# Fitting a nanobody to a CdiI immunity protein

Burying a hydrophobic surface is usually favorable, but burying a charge without a partner is costly. The largely helical site studied here, on a CdiI immunity protein domain-containing protein from Streptomycetaceae, makes a binder deal with both, because its nonpolar patches lie among aspartates, glutamates and arginines. All structures and binding effects below, however believable, come from computation and have not been measured.

Target sequence: MTPAYSSLTRALADALVDVAWFIDGADDEQMDPDDAVKALEGIGATLGRLSHDQRSELLGVLGAMAEAEGDAVRREFLSAFPGTSDFSMSDRLSREVQRQT

Starting nanobody: QVQLQESGGGLVQAGGSLRLSCAASGYTSKILLMAWYRQAPGKEREFVAAITFTGNTFYADSVKGRFTISRDNAKNTVYLQMNSLKPEDTAVYYCAAGKRLLYPSVDYWGQGTQVTVSS

Backbone model:
């Protein structure tokens, strides 16, 4: 029996991240690329409508998840997850080049 | 593997325009993002513009309003229309492609094309 989550919010964030992680990493045999991009952009749009307080709460939950995450790639994904909005995409693309150098 | 080939670079006067092209070939089925980066002598490579498979676009602040990224309906070619060019736009421009959107990564790089903007 797995332990219960500390909150409903933590459980829902974990589920959302797992689905987003799968979609973002899926090849075209697993998922149509148009559908994948549409789903991911839809998640970003929904999260873009959060209030300041709601966004702060989500960032705190994602931060705790990232601190507990042992895989470096997934940890970075968690840290940038709610930043799929326009300005966060530009920042991530800029940092990606620095990471590769 | 995916190969990216840039073209359209050259010498242009300040205030002028250029259109860069990038053709993708090989196994291109899971490319969700295509982008342009640039690198000036003595500087780090920097993000310029990106476009998703569905057509959403992103731009560096330094090029907003002057540059436009677009894609061909054939889906294997992207363009960068560069207007109102300035000497500081002088750089080697690289085409890039990524297989992920939420954790964007550059999985493939082109060879680069030189853009030189003279005063």
């Amino acid at each position: 029996m797995t332990p219960a989550y500390s909150s409903l919010t933590r459980a829902l964030a974990d589920a959302l991240v797992d689905v987003a992680w799968f979609i973002d990493g899926a090849d075209d045999e697993q998922m149509d690329p148009d559908d994948a991009v549409k789903a991911l952009e839809g998640i970003g749009a929904t999260l873009g409508r959060l209030s300041h307080d709601q966004r702060s709460e989500l960032l705190g939950v994602l931060g705790a998840m990232a601190e507990a995450e042992g895989d470096a790639v997934r940890r970075e994904f968690l840290s940038a997850f709610p930043g799929t909005s326009d300005f966060s995409m530009s920042d991530r693309l800029s940092r990606e080049v620095q990471r590769q150098t | 593997q995916v190969q990216l080939q840039e073209s359209g670079g050259g010498l242009v006067q300040a205030g002028g325009s250029l259109r860069l092209s990038c053709a993708a070939s090989g196994y291109t089925s899971k490319i969700l993002l295509m982008a342009w980066y640039r690198q000036a002598p003595g500087k780090e490579r920097e993000f310029v513009a990106a476009i998703t498979f569905t057509g959403n676009t992103f731009y560096a602040d330094s090029v907003k309003g002057r540059f436009t990224i677009s894609r061909d309906n054939a889906k294997n070619t992207v363009y960068l229309q560069m207007n109102s060019l300035k000497p500081e736009d002088t750089a080697v421009y690289y085409c890039a492609a990524g297989k992920r959107l939420l954790y964007p990564s550059v999985d493939y790089w082109g060879q680069g094309t030189q853009v030189t903007v003279s005063s």

Numbering is sequential along each chain, with no antibody scheme. Mutations are always in the binder, and each variant is compared with the incumbent, the best design so far.

## CDR1 and the center of CDR3

L32I+Y103E alters a CDR1 leucine resting on target P33 and V37, and a CDR3 tyrosine that lies against target E76 and F77 while its backbone bonds to D24. The pair is predicted to be harmless, and the starting design stays. I32 keeps only target V37, and E103 merely grazes target A80 and R92. The contacts do not explain why these losses cost so little.

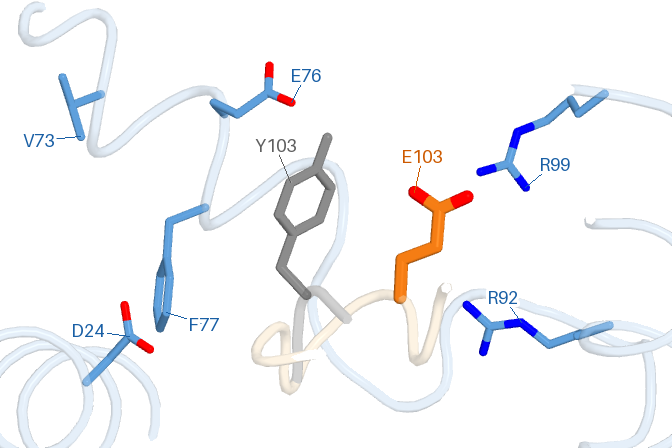
Y103E, with the old side chain in gray, the new in orange, and target residues including E76, F77 and R92 in blue. Only one of the repeated predictions is pictured each time, with dashes for its possible hydrogen bonds; a bond that most other predictions lack is treated as absent in the text.

L102F+Y103F changes that tyrosine and its neighbor, a leucine nestled among target A20, D24, L40, F77 and F81. In silico, the variant ties with the incumbent and is set aside. F102 additionally reaches target I43 and P82, while F103 retains target E76 and F77, suggesting room for both rings.

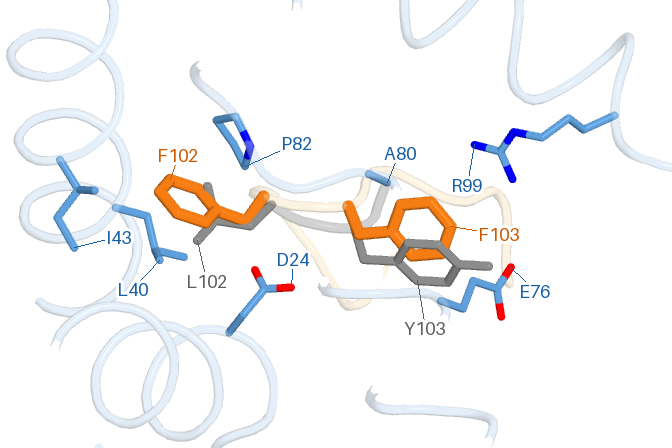
L102F+Y103F near target D24, L40, I43, E76 and P82.

## CDR2 and the far end of CDR3

In T54V+S105I, the old CDR2 threonine touches target V37 and hydrogen-bonds to E41, while the CDR3 serine hardly reaches target E96. This variant outperforms the incumbent in silico and replaces it. V54 trades the hydrogen bond for contact with target D34, and I105 lies across target M89, L93 and E96. Extra nonpolar burial is a likely reason, though neither mutation can be credited alone.

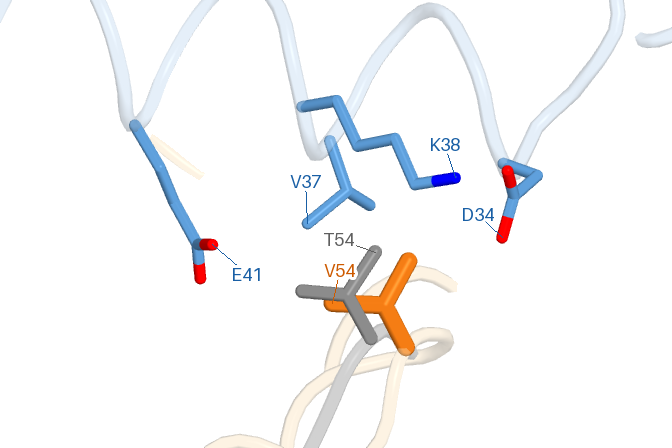
T54V beside target D34, V37, K38 and E41.

S29K+I105E puts charges in place of a CDR1 serine touching target D28 and the isoleucine covering target M89, L93 and E96. The combination is predicted to be very harmful. No reliable bound arrangement emerges, so there are no new contacts to inspect. A glutamate beside target E96 may suffer repulsion, although the lysine could also contribute.

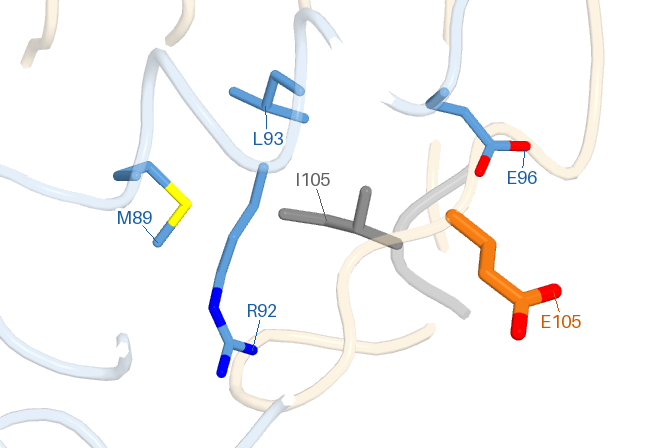
I105E with target M89, R92, L93 and E96.

P104W+D107H replaces a CDR3 proline that leans on target R99 and an aspartate that skims target Q100. It underperforms badly in silico, and the binder cannot be placed with confidence. Exchanging rigid proline for bulky tryptophan might reshape the loop, but the histidine's share is unknown.

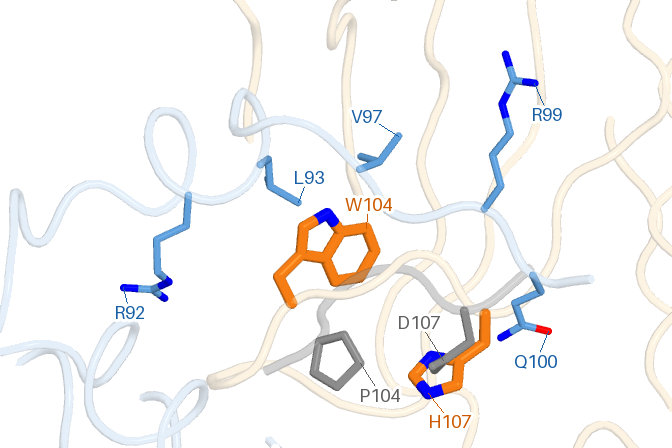
P104W+D107H near target R92, R99 and Q100.

F53R acts alone on a CDR2 phenylalanine that sits against target P33 and D34. It is predicted to be very helpful, and the variant becomes the incumbent. R53 keeps target P33, adds V37 and forms a salt bridge with D34. Arginine probably suits this mixed patch because its hydrocarbon stem covers nonpolar surface while its charged tip partners the carboxylate, which phenylalanine cannot do.

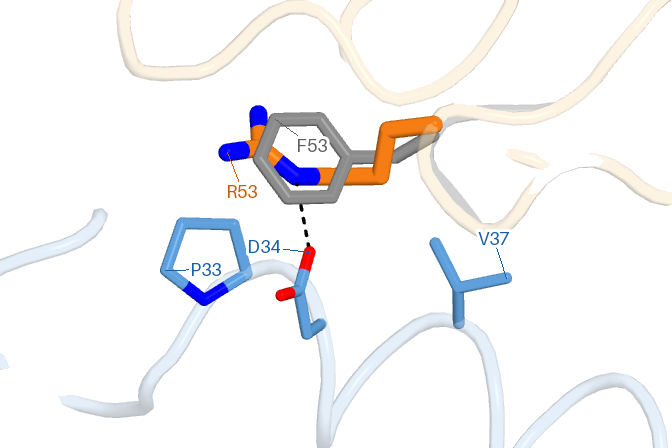
F53R beside target P33, D34 and V37.

V54A+L101T shrinks two side chains: the valine now touching target D34, V37 and K38, and a CDR3 leucine set against target V37, L40 and M89. In silico it underperforms by a wide margin. Without a trustworthy complex, one can only infer that stripping hydrophobic cover from around target V37 is costly.

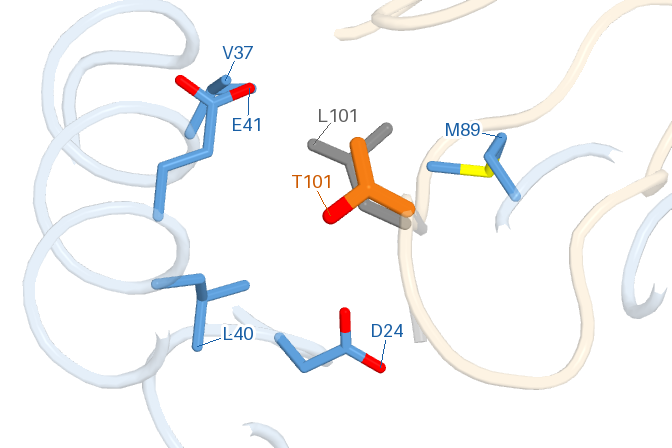
L101T with target D24, V37, L40 and M89.

K30D+F58Y reverses the charge of a CDR1 lysine, which touches target D27 and bonds to the A26 backbone, and adds a hydroxyl to a CDR2 ring lying on target M89 and L93. Predicted to be helpful, both mutations are carried forward. D30 rests against target D28, and Y58 keeps target M89 while hydrogen-bonding to E41. That bond is a plausible source of the gain, but the two mutations are never separated.

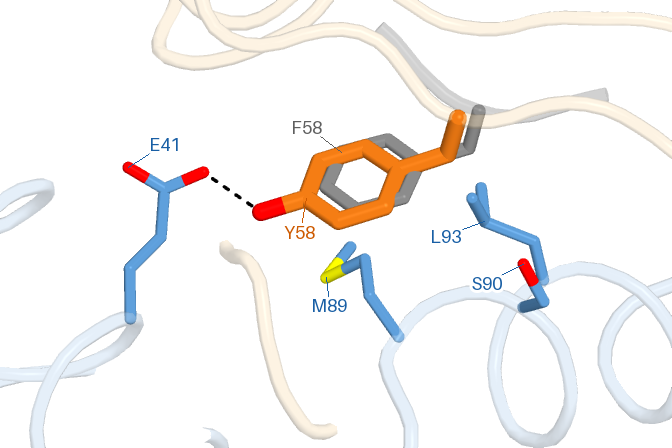
F58Y among target E41, M89, S90 and L93.

## The leucines of CDR1 and CDR3

L33F+P104T exchanges a CDR1 leucine on target L93 and the proline on target R99. The variant underperforms in silico. F33 still meets target L93 and T104 bonds to the target R92 backbone, but binder L101 and V106 lose backbone hydrogen bonds. Proline may help hold CDR3 in shape, though the larger F33 could also disturb it.

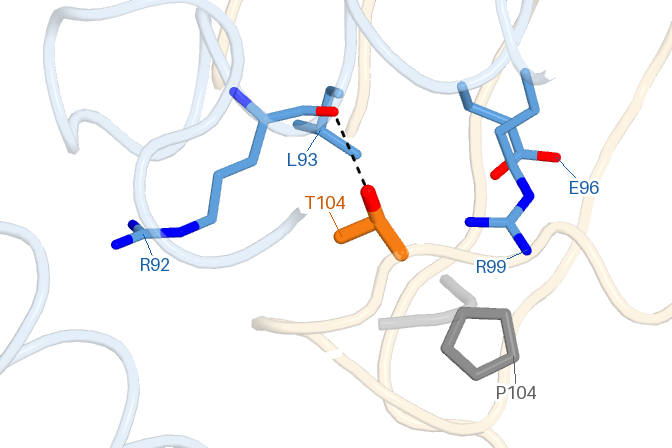
P104T near target R92, L93, E96 and R99.

L32W enlarges the leucine that contacts target P33 and V37. On its own, this mutation is predicted to be severely harmful. The complex has no dependable geometry, and the simplest inference is that the double ring does not fit.

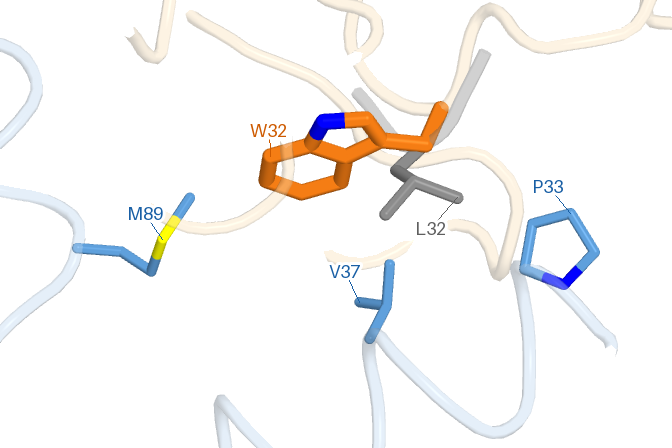
L32W with target P33, V37 and M89.

In L102W+V106Q, the old leucine is surrounded by target A20, D24, L40, F77 and R92, and the valine's backbone bonds to target E96 and R99. Together the mutations are predicted to be harmful. W102 reaches target I43 and F81 but leaves A20, while Q106 loses those bonds and only brushes target L93. Either crowding at position 102 or loosening at 106 could be responsible.

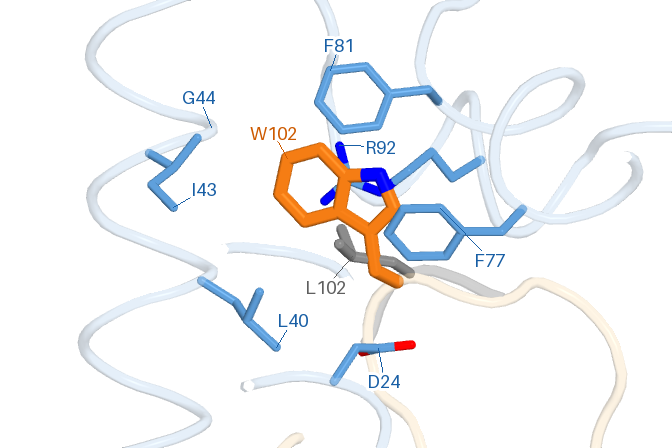
L102W amid target D24, L40, I43, F77 and F81.

L33D puts an acid where the binder's leucine meets target L93. In silico, it underperforms the incumbent. D33 scarcely reaches that residue, and the binder shifts on the target. A short, charged side chain probably makes a poor partner for this nonpolar spot.

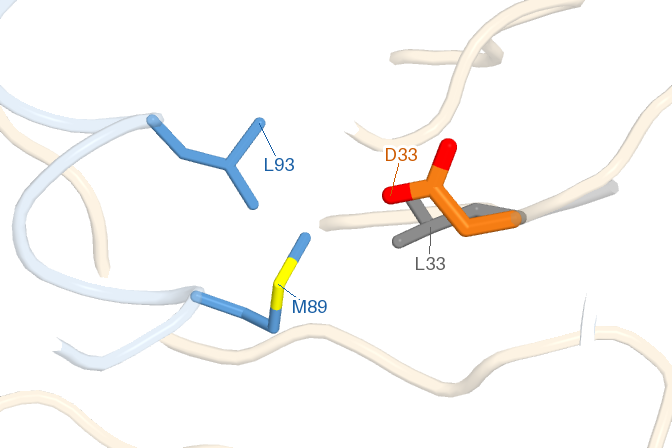
L33D beside target M89 and L93.

## Side chains near the target's acids

R53M removes the charge from the residue that spans target P33, D34 and V37 and pairs with D34. The mutation is predicted to be harmful. M53 makes only glancing contact with target D34, supporting the idea that a long, flexible chain needs a positive tip to settle here.

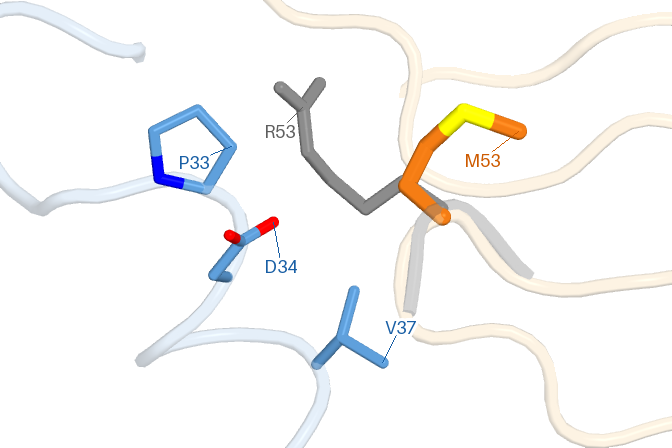
R53M with target P33, D34 and V37.

Y103L+I105T trims two CDR3 residues. In this incumbent, the tyrosine hydrogen-bonds to target E76 and also contacts F77, A80 and R99, while the isoleucine covers target R92, L93 and E96. The pair underperforms in silico. L103 gives up target A80, R99 and the bond to E76, and T105 retains only target E96, so thinner packing at either position may explain the drop.

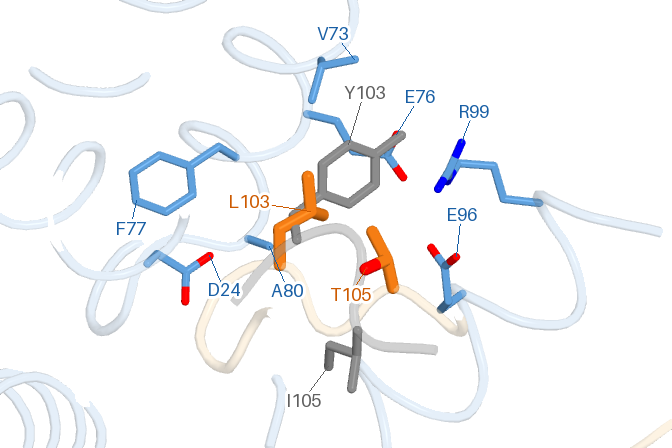
Y103L+I105T near target E76, F77, A80, E96 and R99.

Y103N changes only that tyrosine, whose backbone also bonds to target D24. This too is predicted to be harmful. N103 touches just target A80, presumably because a small amide cannot span the surface that the ring covers.

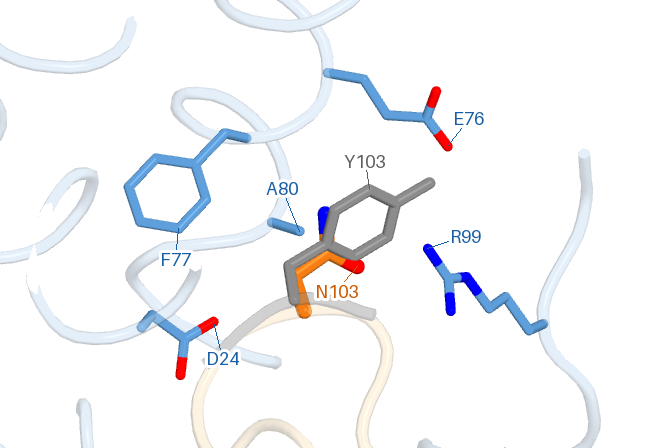
Y103N with target D24, E76, F77, A80 and R99.

Y103D replaces the same ring, lying by target E76 and R99, with a carboxylate. The incumbent outperforms it in silico. D103 gains a salt bridge to target R99 but loses F77 and sits near the like charges of E76 and E96, which may outweigh the gain. Charge alone is an incomplete explanation, since Y103E is tolerated alongside L32I in the starting design. There the tyrosine has fewer contacts, and perhaps less to lose.

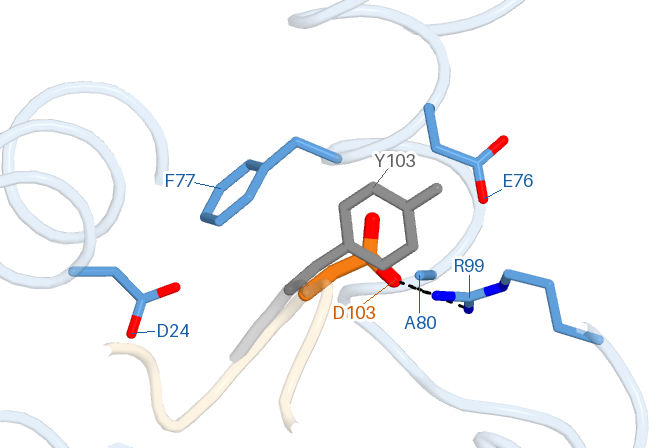
Y103D among target D24, E76, F77, A80 and R99.

## CDR1 against target P33 and V37

L32F places a phenyl ring where the leucine meets target P33 and V37. It is predicted to be harmless, with no clear benefit, so the incumbent stays. F32 keeps both contacts and adds target A36 and L40, a reminder that more contacts need not mean a better design. The position seems to accept moderate bulk, short of tryptophan.

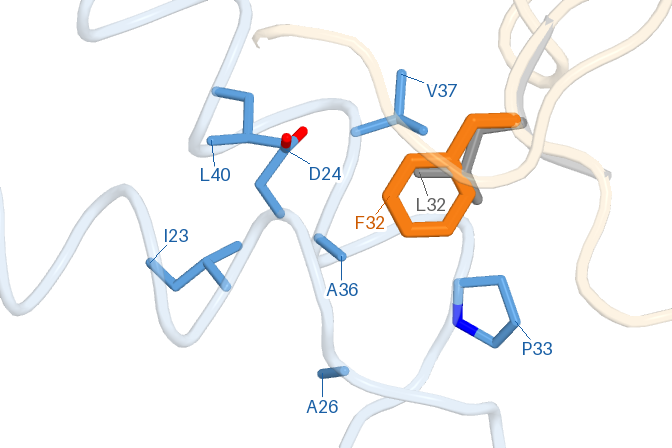
L32F beside target P33, A36, V37 and L40.

## The whole interface

The best design carries K30D+F53R+T54V+F58Y+S105I. It far outperforms the starting nanobody in silico, and its interface is modelled with confidence.

Final sequence: QVQLQESGGGLVQAGGSLRLSCAASGYTSDILLMAWYRQAPGKEREFVAAITRVGNTYYADSVKGRFTISRDNAKNTVYLQMNSLKPEDTAVYYCAAGKRLLYPIVDYWGQGTQVTVSS

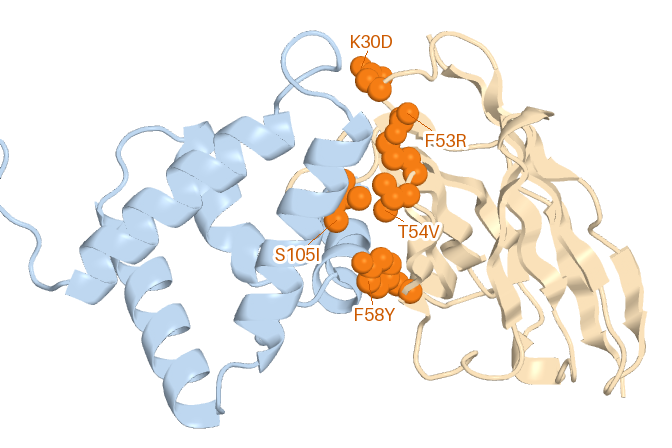
The final complex, with the target in pale blue, the binder in pale orange and the mutated side chains as orange spheres.

The predictions favor a binder that covers nonpolar patches while giving nearby acids a partner. The clearest case is arginine at binder position 53, paired with target D34. Valine at 54 with isoleucine at 105, and aspartate at 30 with tyrosine at 58, are supported only as pairs. In the model, binder L101, L102 and Y103 anchor CDR3 through backbone bonds to target D24 and side-chain packing around target L40 and F77. Binder L33, Y37, F47 and I105 gather around target L93.

The predictions also favor keeping leucine or phenylalanine at binder position 32, an aromatic ring at 103 in the final design and, less certainly, proline at 104. They argue against tryptophan at 32, aspartate at 33, methionine at 53 and short polar residues at 103. Paired mutations further caution against polar replacements for binder L101 and I105.